# Substitutions in a minibinder against a Nocardiaceae DNA-binding phage zinc finger domain-containing protein

Target sequence: MQNLQDVMDHDSALTVSCRDCGAAEGDPCTAPDRNGIRHPLTRFPAHPKRIKRAARIARLQAFDAERAAARAEAGQ

Starting minibinder: SSSSLSDDEIEELEDIAEVALKKGATRAEVKAYYKAWKRRNRGAEADSESDDAIDRKVGKVLEKVKEDIARRS

A model of the two together, with the target as the first chain:
């Protein structure tokens, strides 16, 4: 059962790669089953560190926009 | 708690390096970007870390991130 936060976390995680399972941008996180075959995560929206990275990168992008705005103002 | 501040700072710099390297940034540009980010988030206390310590951390993280990117290509 997914809630709204899980959907948001899943969508945000897709914007970055995952260093835990190797998923590329746009690909869901995977985990091996008991036979070693990899399947998308079903119980969690993404690996925790991937979710953390996605949130931080969004904050960095906002910071970049602030710096660009400040640079443009100062350059005038 | 059991988590370390240095782990969070390393992850932070890894994210900064990833974004910057995708744009073709140099090591010096990554260092400057990291210092600006720290000043925004920590204010005056951001200056407690020496320039030498920052440079070493940036170098180690850039090497790790470049290896990670190469492994995926």
């Amino acid at each position: 059962m997914q809630n709204l936060q899980d959907v948001m976390d899943h969508d945000s995680a897709l914007t970055v790669s995952c260093r835990d399972c190797g998923a590329a941008e746009g690909d869901p996180c995977t985990a091996p089953d008991r036979n070693g075959i990899r399947h998308p995560l079903t119980r969690f929206p993404a690996h925790p560190k991937r979710i953390k990275r996605a949130a931080r990168i969004a904050r960095l992008q906002a910071f970049d926009a602030e710096r660009a705005a400040a640079r443009a103002e100062a350059g005038q | 708690s059991s988590s370390s501040l240095s782990d969070d700072e390393i992850e932070e710099l890894e994210d900064i390096a990833e974004v910057a390297l995708k744009k073709g940034a140099t090591r010096a540009e990554v260092k400057a970007y990291y210092k600006a980010w720290k000043r925004r988030n920590r204010g005056a206390e951001a200056d407690s870390e020496s320039d030498d310590a920052i440079d070493r951390k940036v170098g180690k993280v850039l090497e790790k991130v470049k290896e990670d990117i190469a492994r995926r290509s």

The structures and binding effects described here, however plausible, are computed rather than measured.

## E12D/E14A

With E12D/E14A, what happens to predicted binding is that it drops sharply. In the binder's first helix, Glu12 packs against target Arg56 and Glu14 forms a salt bridge with target Arg19. Aspartate shortens one side chain and alanine removes the other's charge. Either could loosen the hold on these arginines, but the variant has no reliable modelled placement.

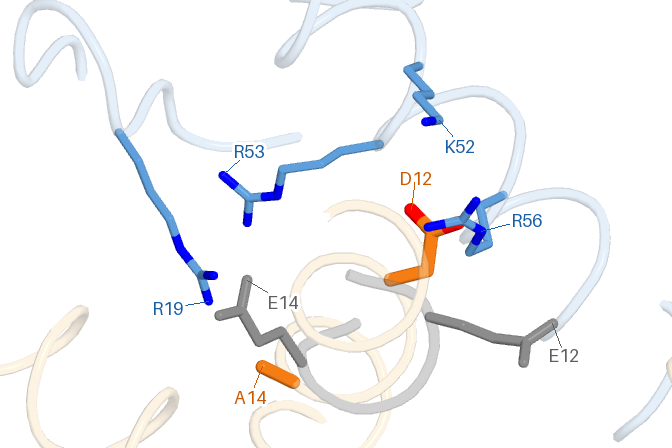
E12D/E14A overlaid on the earlier design's pose near target Arg19, Lys52, Arg53 and Arg56, with old side chains gray, new ones orange and target residues blue. Each close-up shows one of several predicted models, with close polar atoms joined by dashes; only those that persist from model to model count as bonds in the text.

## A28E/K64A

Against the best design so far, the A28E/K64A variant roughly ties on predicted affinity. Binder positions 28 and 64, in the second and third helices, make no lasting target contact before or after, which probably explains the indifference to their charge. The starting design is retained.

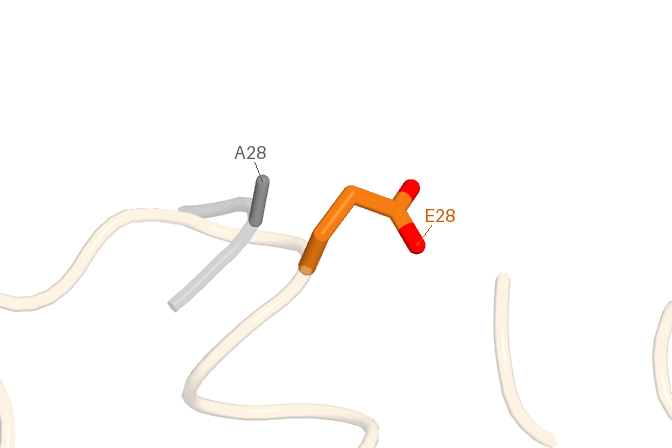
A28E, with no target residue near enough to draw.

## D15L/R40V

The expectation is that D15L/R40V greatly weakens binding. Binder Asp15 lies against target Arg53, Arg56 and Ile57, forming salt bridges with both arginines. Binder Arg40, in the second helix, rests on target Phe63 and pairs with Glu66. Hydrophobic replacements cannot keep these ionic bonds, a likely cost, although no dependable complex emerges to apportion it.

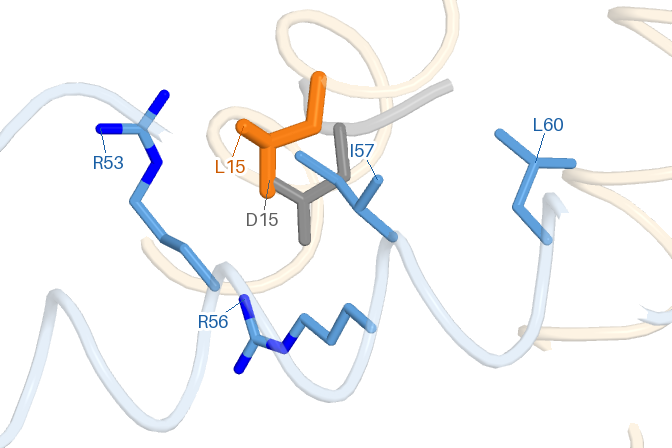
D15L beside target Arg53, Arg56, Ile57 and Leu60.

## V19A/R40L

V19A/R40L is expected to weaken the complex with the target. Alanine trims the first-helix valine that packs against target Ile57, while leucine at binder position 40 cannot pair with target Glu66. Either loss could matter, and the variant's position on the target is uncertain.

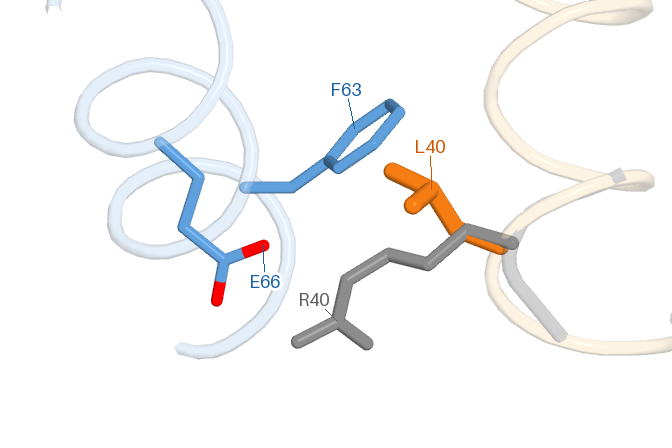
R40L overlaid on the earlier design's pose near target Phe63 and Glu66.

## W37Q

With W37Q in place, predicted binding falls. Binder Trp37, in the second helix, covers target Arg59, Leu60 and Phe63. The variant cannot be placed reliably, but this lone substitution suggests that the largely nonpolar patch suits an aromatic ring better than a flexible, polar amide.

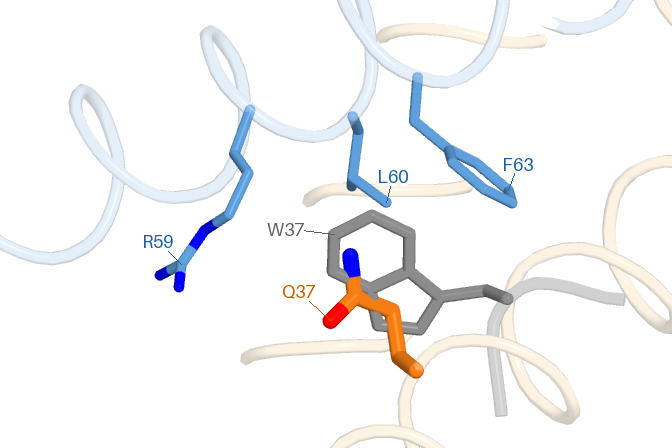
W37Q beside target Arg59, Leu60 and Phe63.

## E11Y/K22Q/D68E

Predicted binding goes down with E11Y/K22Q/D68E. The first helix gives up the charges that pair binder Glu11 with target Lys52 and binder Lys22 with target Glu25, whereas Asp68, in the binder's third helix, has no steady partner to lose. Poorer charge matching is plausible, though no trustworthy arrangement supports it. The starting design still stands.

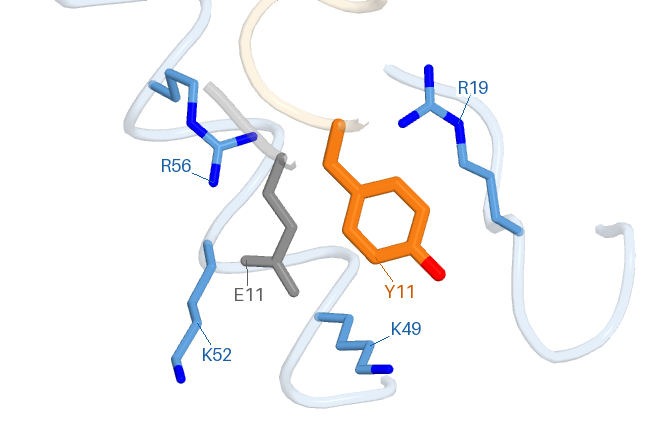
E11Y beside target Arg19, Lys49, Lys52 and Arg56.

## Y33E/R72E

Relative to the best design so far, Y33E/R72E comes out about even on computed affinity. Binder Tyr33, in the second helix, hydrogen-bonds to the backbone of target Leu60 and packs against Phe63, Asp64 and Arg67. Glutamate instead pairs with Arg67 while sitting near the like-charged Asp64.

In the binder's third helix, Glu72 abandons the hydrogen bonds of Arg72 to the backbone of target Cys18 and Gly22. Binder Lys22 also releases target Glu25, and binder Trp37 leaves target Phe63. The new salt bridge may compensate, but the contacts do not fully explain the tie. Neither substitution is kept.

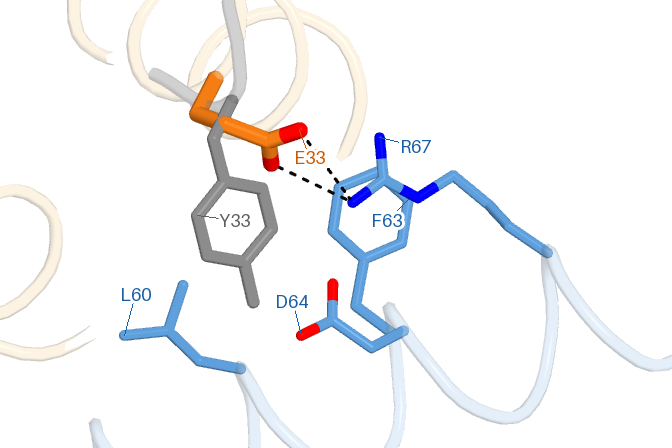
Y33E beside target Leu60, Phe63, Asp64 and Arg67.

## E11D/Y33F

The prediction is that E11D/Y33F strengthens binding. Binder Phe33 lacks the hydroxyl that bonded to the target backbone, yet packs against target Leu60, Phe63, Asp64 and Arg67. The shorter binder Asp11 loses the salt bridge to target Lys52 and only grazes Arg19 and Arg56, while binder Val19 gains contact with target Gln61. Better seating of the ring may outweigh the lost polar bonds, although neither substitution is isolated. Both are carried forward.

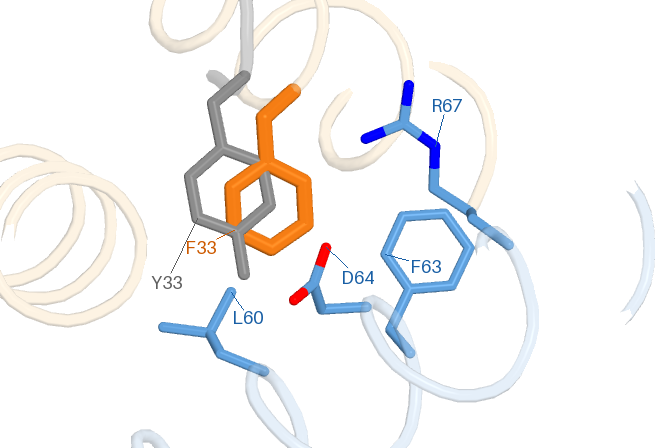
Y33F beside target Leu60, Phe63, Asp64 and Arg67.

## E12R/A32Y/R72L

E12R/A32Y/R72L is expected to weaken the complex considerably. It puts a positive charge where binder Glu12 meets target Arg56, and a bulky ring where binder Ala32 just brushes target Arg67. Leucine removes the charge of binder Arg72, now near target Arg53. Repulsion or crowding could outweigh that relief, but no credible binding mode shows which, and the variant is dropped.

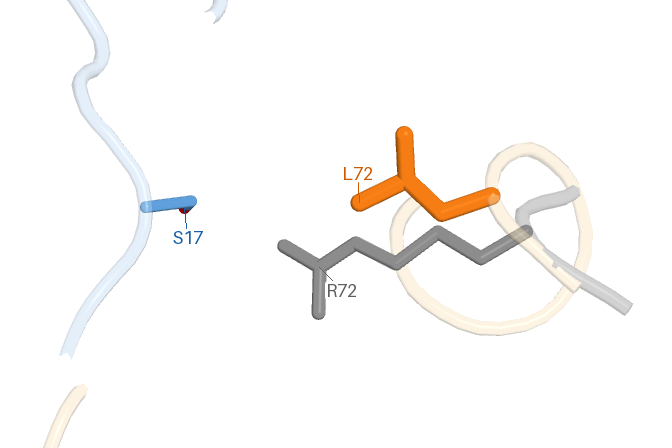
R72L overlaid on the earlier design's pose near target Ser17.

## E18K/V19I/A36I

With E18K/V19I/A36I in place, predicted binding falls steeply. Binder Glu18 forms a salt bridge with target Arg53, whereas lysine faces like charges on both Arg19 and Arg53. Binder Val19 touches target Ile57, Leu60 and Gln61, but isoleucine retains only Leu60. Binder position 36 stays against target Phe63, and binder Asp8 loses its salt bridge to target Arg56. Charge reversal is a likely cause, possibly compounded by the larger side chains, and none is kept.

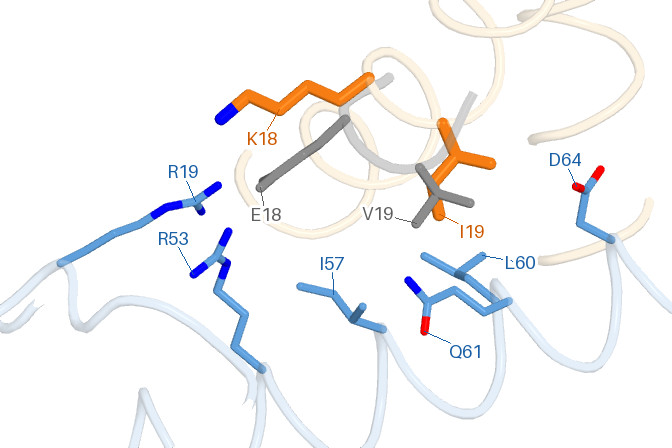
V19I and E18K among target Arg19, Arg53, Ile57, Leu60, Gln61 and Asp64.

## E14Q/W37F/R40W

Predicted binding goes up with E14Q/W37F/R40W. Binder Gln14 replaces the salt bridge to target Arg19 with a hydrogen bond and packing, and binder Phe37 keeps the contacts with target Arg59, Leu60 and Phe63. Binder Trp40 lies against Phe63 and hydrogen-bonds to target Glu66, so its indole offers both a broad face and a polar donor. The two rings may fit well together, even though binder Val19 leaves target Gln61. This becomes the best design so far.

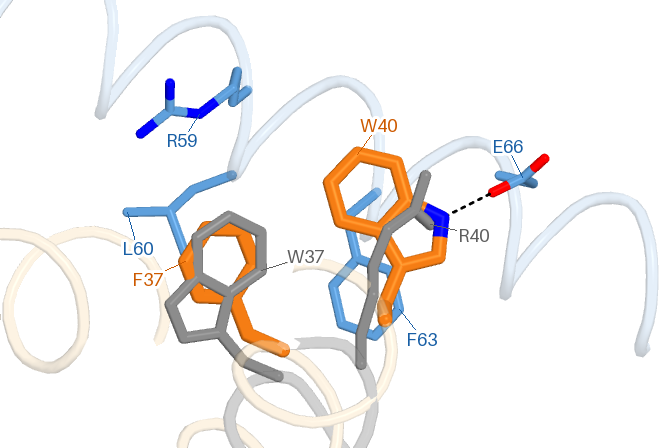
W37F and R40W beside target Arg59, Leu60, Phe63 and Glu66.

## F37W

Against the best design so far, the F37W variant loses on predicted affinity. Tryptophan touches the same target residues, Arg59, Leu60 and Phe63, but binder Trp40 loses its hydrogen bond to target Glu66. Binder Val19 regains target Gln61, apparently without compensating. Neighbouring indoles may crowd each other, and Phe37 is retained.

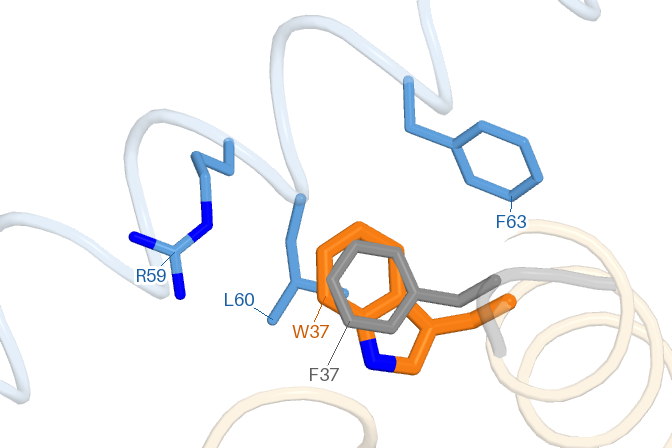
F37W beside target Arg59, Leu60 and Phe63.

## I16V/Y34W/W40R

The calculations suggest that I16V/Y34W/W40R weakens binding. Binder Val16, in the first helix, still meets target Leu60, and binder position 34 stays off the interface. Binder Arg40 keeps target Phe63 and restores the salt bridge to Glu66. Although binder Asp11 gains a backbone hydrogen bond with target Arg56 and binder Val19 reaches target Gln61, reduced nonpolar surface at 16 or 40 may matter more. The variant is set aside.

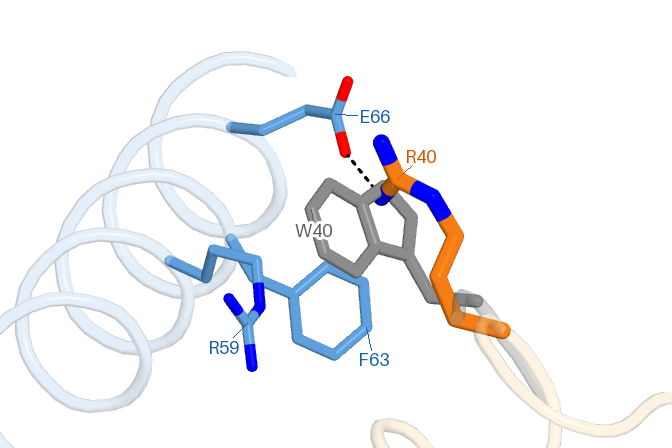
W40R, within I16V/Y34W/W40R, beside target Arg59, Phe63 and Glu66.

## W40R

W40R alone is expected to weaken the complex with the target. Arginine again touches target Phe63 and pairs with Glu66, and binder Arg72 is no longer close to the like-charged target Arg53. These changes look electrostatically favorable, so the loss suggests that the indole's packing is worth more than an exposed salt bridge. Trp40 stays.

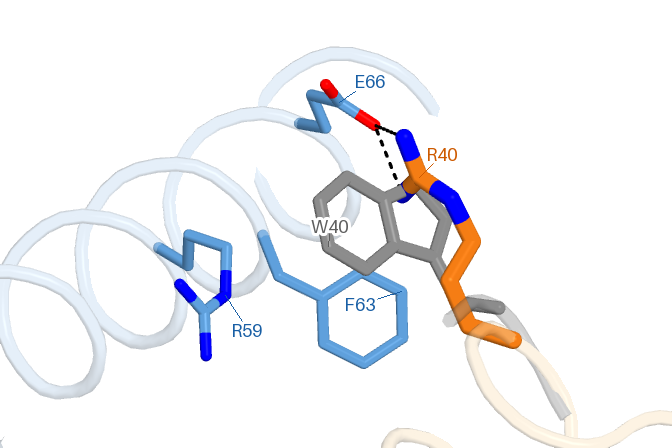
W40R beside target Arg59, Phe63 and Glu66.

## F37Y

With F37Y in place, predicted binding rises. Tyrosine keeps target Leu60 and Phe63 but no longer packs against Arg59, which binder Trp40 now touches. Binder Lys22 regains its salt bridge with target Glu25. No hydrogen bond is evident for the new hydroxyl, so the benefit may come from a small adjustment in how the binder sits. Tyr37 is carried forward.

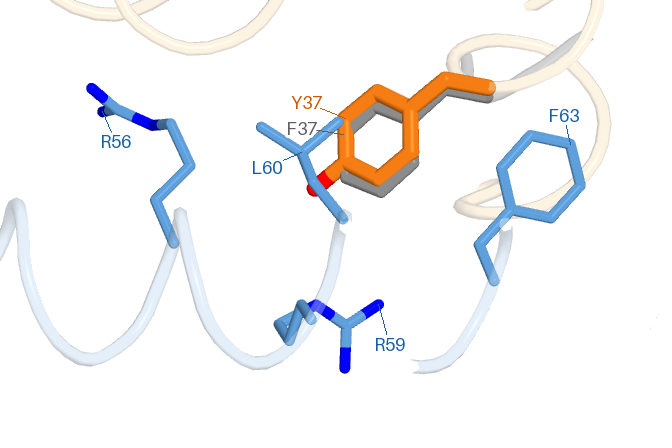
F37Y beside target Arg56, Arg59, Leu60 and Phe63.

## D7E/Y37W/D68E

Predicted binding goes down with D7E/Y37W/D68E. Binder Glu7 turns a glancing contact with target Lys49 into a salt bridge, binder Glu68 newly pairs with target Arg19, and binder Val19 reaches target Gln61. However, as binder Trp37 takes up target Arg59, Trp40 loses both that contact and its hydrogen bond to target Glu66. The peripheral gains seem unable to offset this disturbance and are not kept.

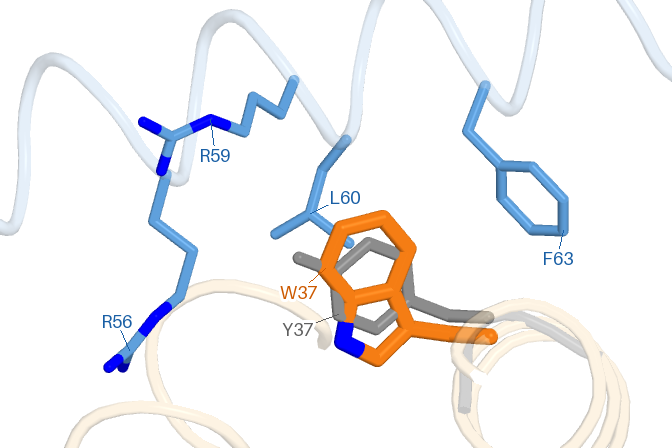
Y37W, within D7E/Y37W/D68E, beside target Arg56, Arg59, Leu60 and Phe63.

## I16V/Y37W

Compared with the best design so far, I16V/Y37W loses heavily on predicted affinity. Binder Trp40 again gives up target Arg59 and Glu66, despite added packing of binder Asp15 on target Arg53 and binder Val19 on target Gln61. Binder Val16 still touches target Leu60 with a smaller surface. This may deepen the loss, although I16V/Y34W/W40R showed no clear penalty beyond W40R alone. Ile16 and Tyr37 remain.

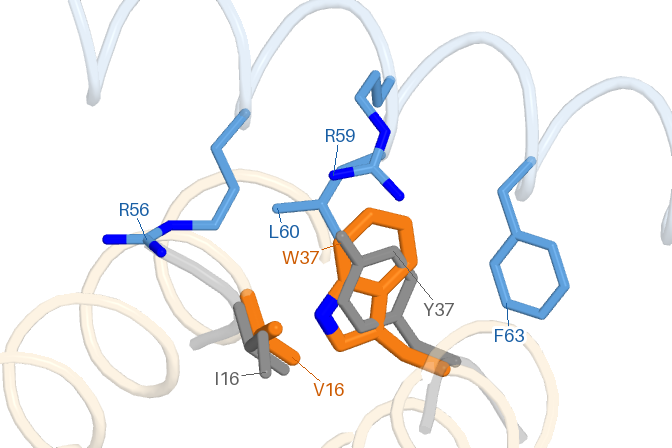
Y37W and I16V with target Arg56, Arg59, Leu60 and Phe63.

## Y37W/S48K

The expectation is that Y37W/S48K weakens binding. Binder position 48 lies in a loop and has no stable target contact as serine or lysine. With Trp37 present, binder Trp40 once more loses target Arg59 and Glu66, and binder Gln14 loses its hydrogen bond to target Arg19. Binder Asp15 and Val19 gain the same packing as before. The recurring pattern points to competition between the tryptophans, and the variant is not adopted.

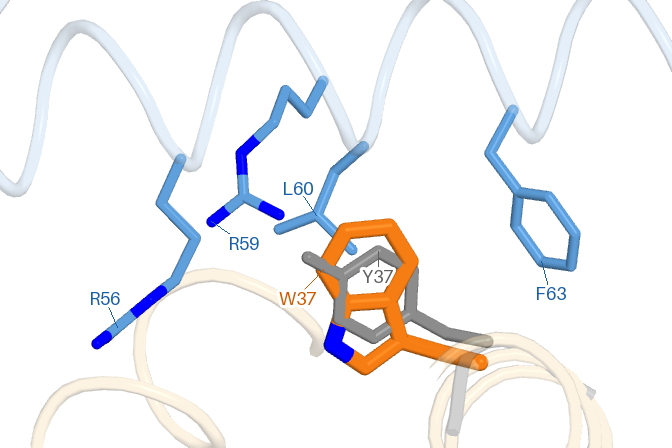
Y37W, within Y37W/S48K, beside target Arg56, Arg59, Leu60 and Phe63.

## E11D/E14Q/Y33F/W37Y/R40W

The best design overall carries these substitutions relative to the start. It has a confidently modelled interface and is predicted to bind far better than the starting design.

Final sequence: SSSSLSDDEIDELQDIAEVALKKGATRAEVKAFYKAYKRWNRGAEADSESDDAIDRKVGKVLEKVKEDIARRS

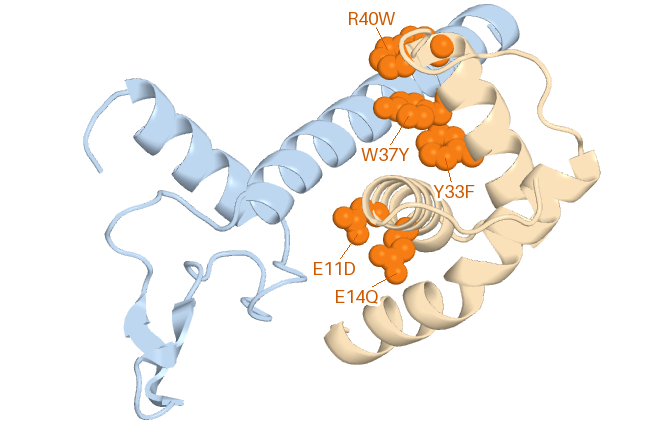
The whole final complex, with the target pale blue, the binder pale orange and side chains that differ from the start as orange spheres.

The predictions favor a binder that meets the target's basic patch of Arg19, Lys52, Arg53 and Arg56 with acidic residues at binder positions 8, 12, 15 and 18, while glutamine serves at 14. Binder Ile16 and Val19 cover target Leu60 and Ile57, and binder Lys22 and Lys23 pair with target Glu25 and Asp64. Variants that neutralize Asp15, make position 12 or 18 positive, or resize Ile16 or Val19 all fare worse, though always alongside other substitutions.

Around target Leu60 and Phe63, the predictions favor aromatic rings of compatible size: phenylalanine at binder position 33, tyrosine at 37 and tryptophan at 40, where it also reaches target Arg59 and Glu66. The evidence is firmest at 37 and 40, which were varied singly. It argues against glutamine at 37, against tryptophan there when Trp40 is present, and against trading Trp40 for arginine to gain a salt bridge.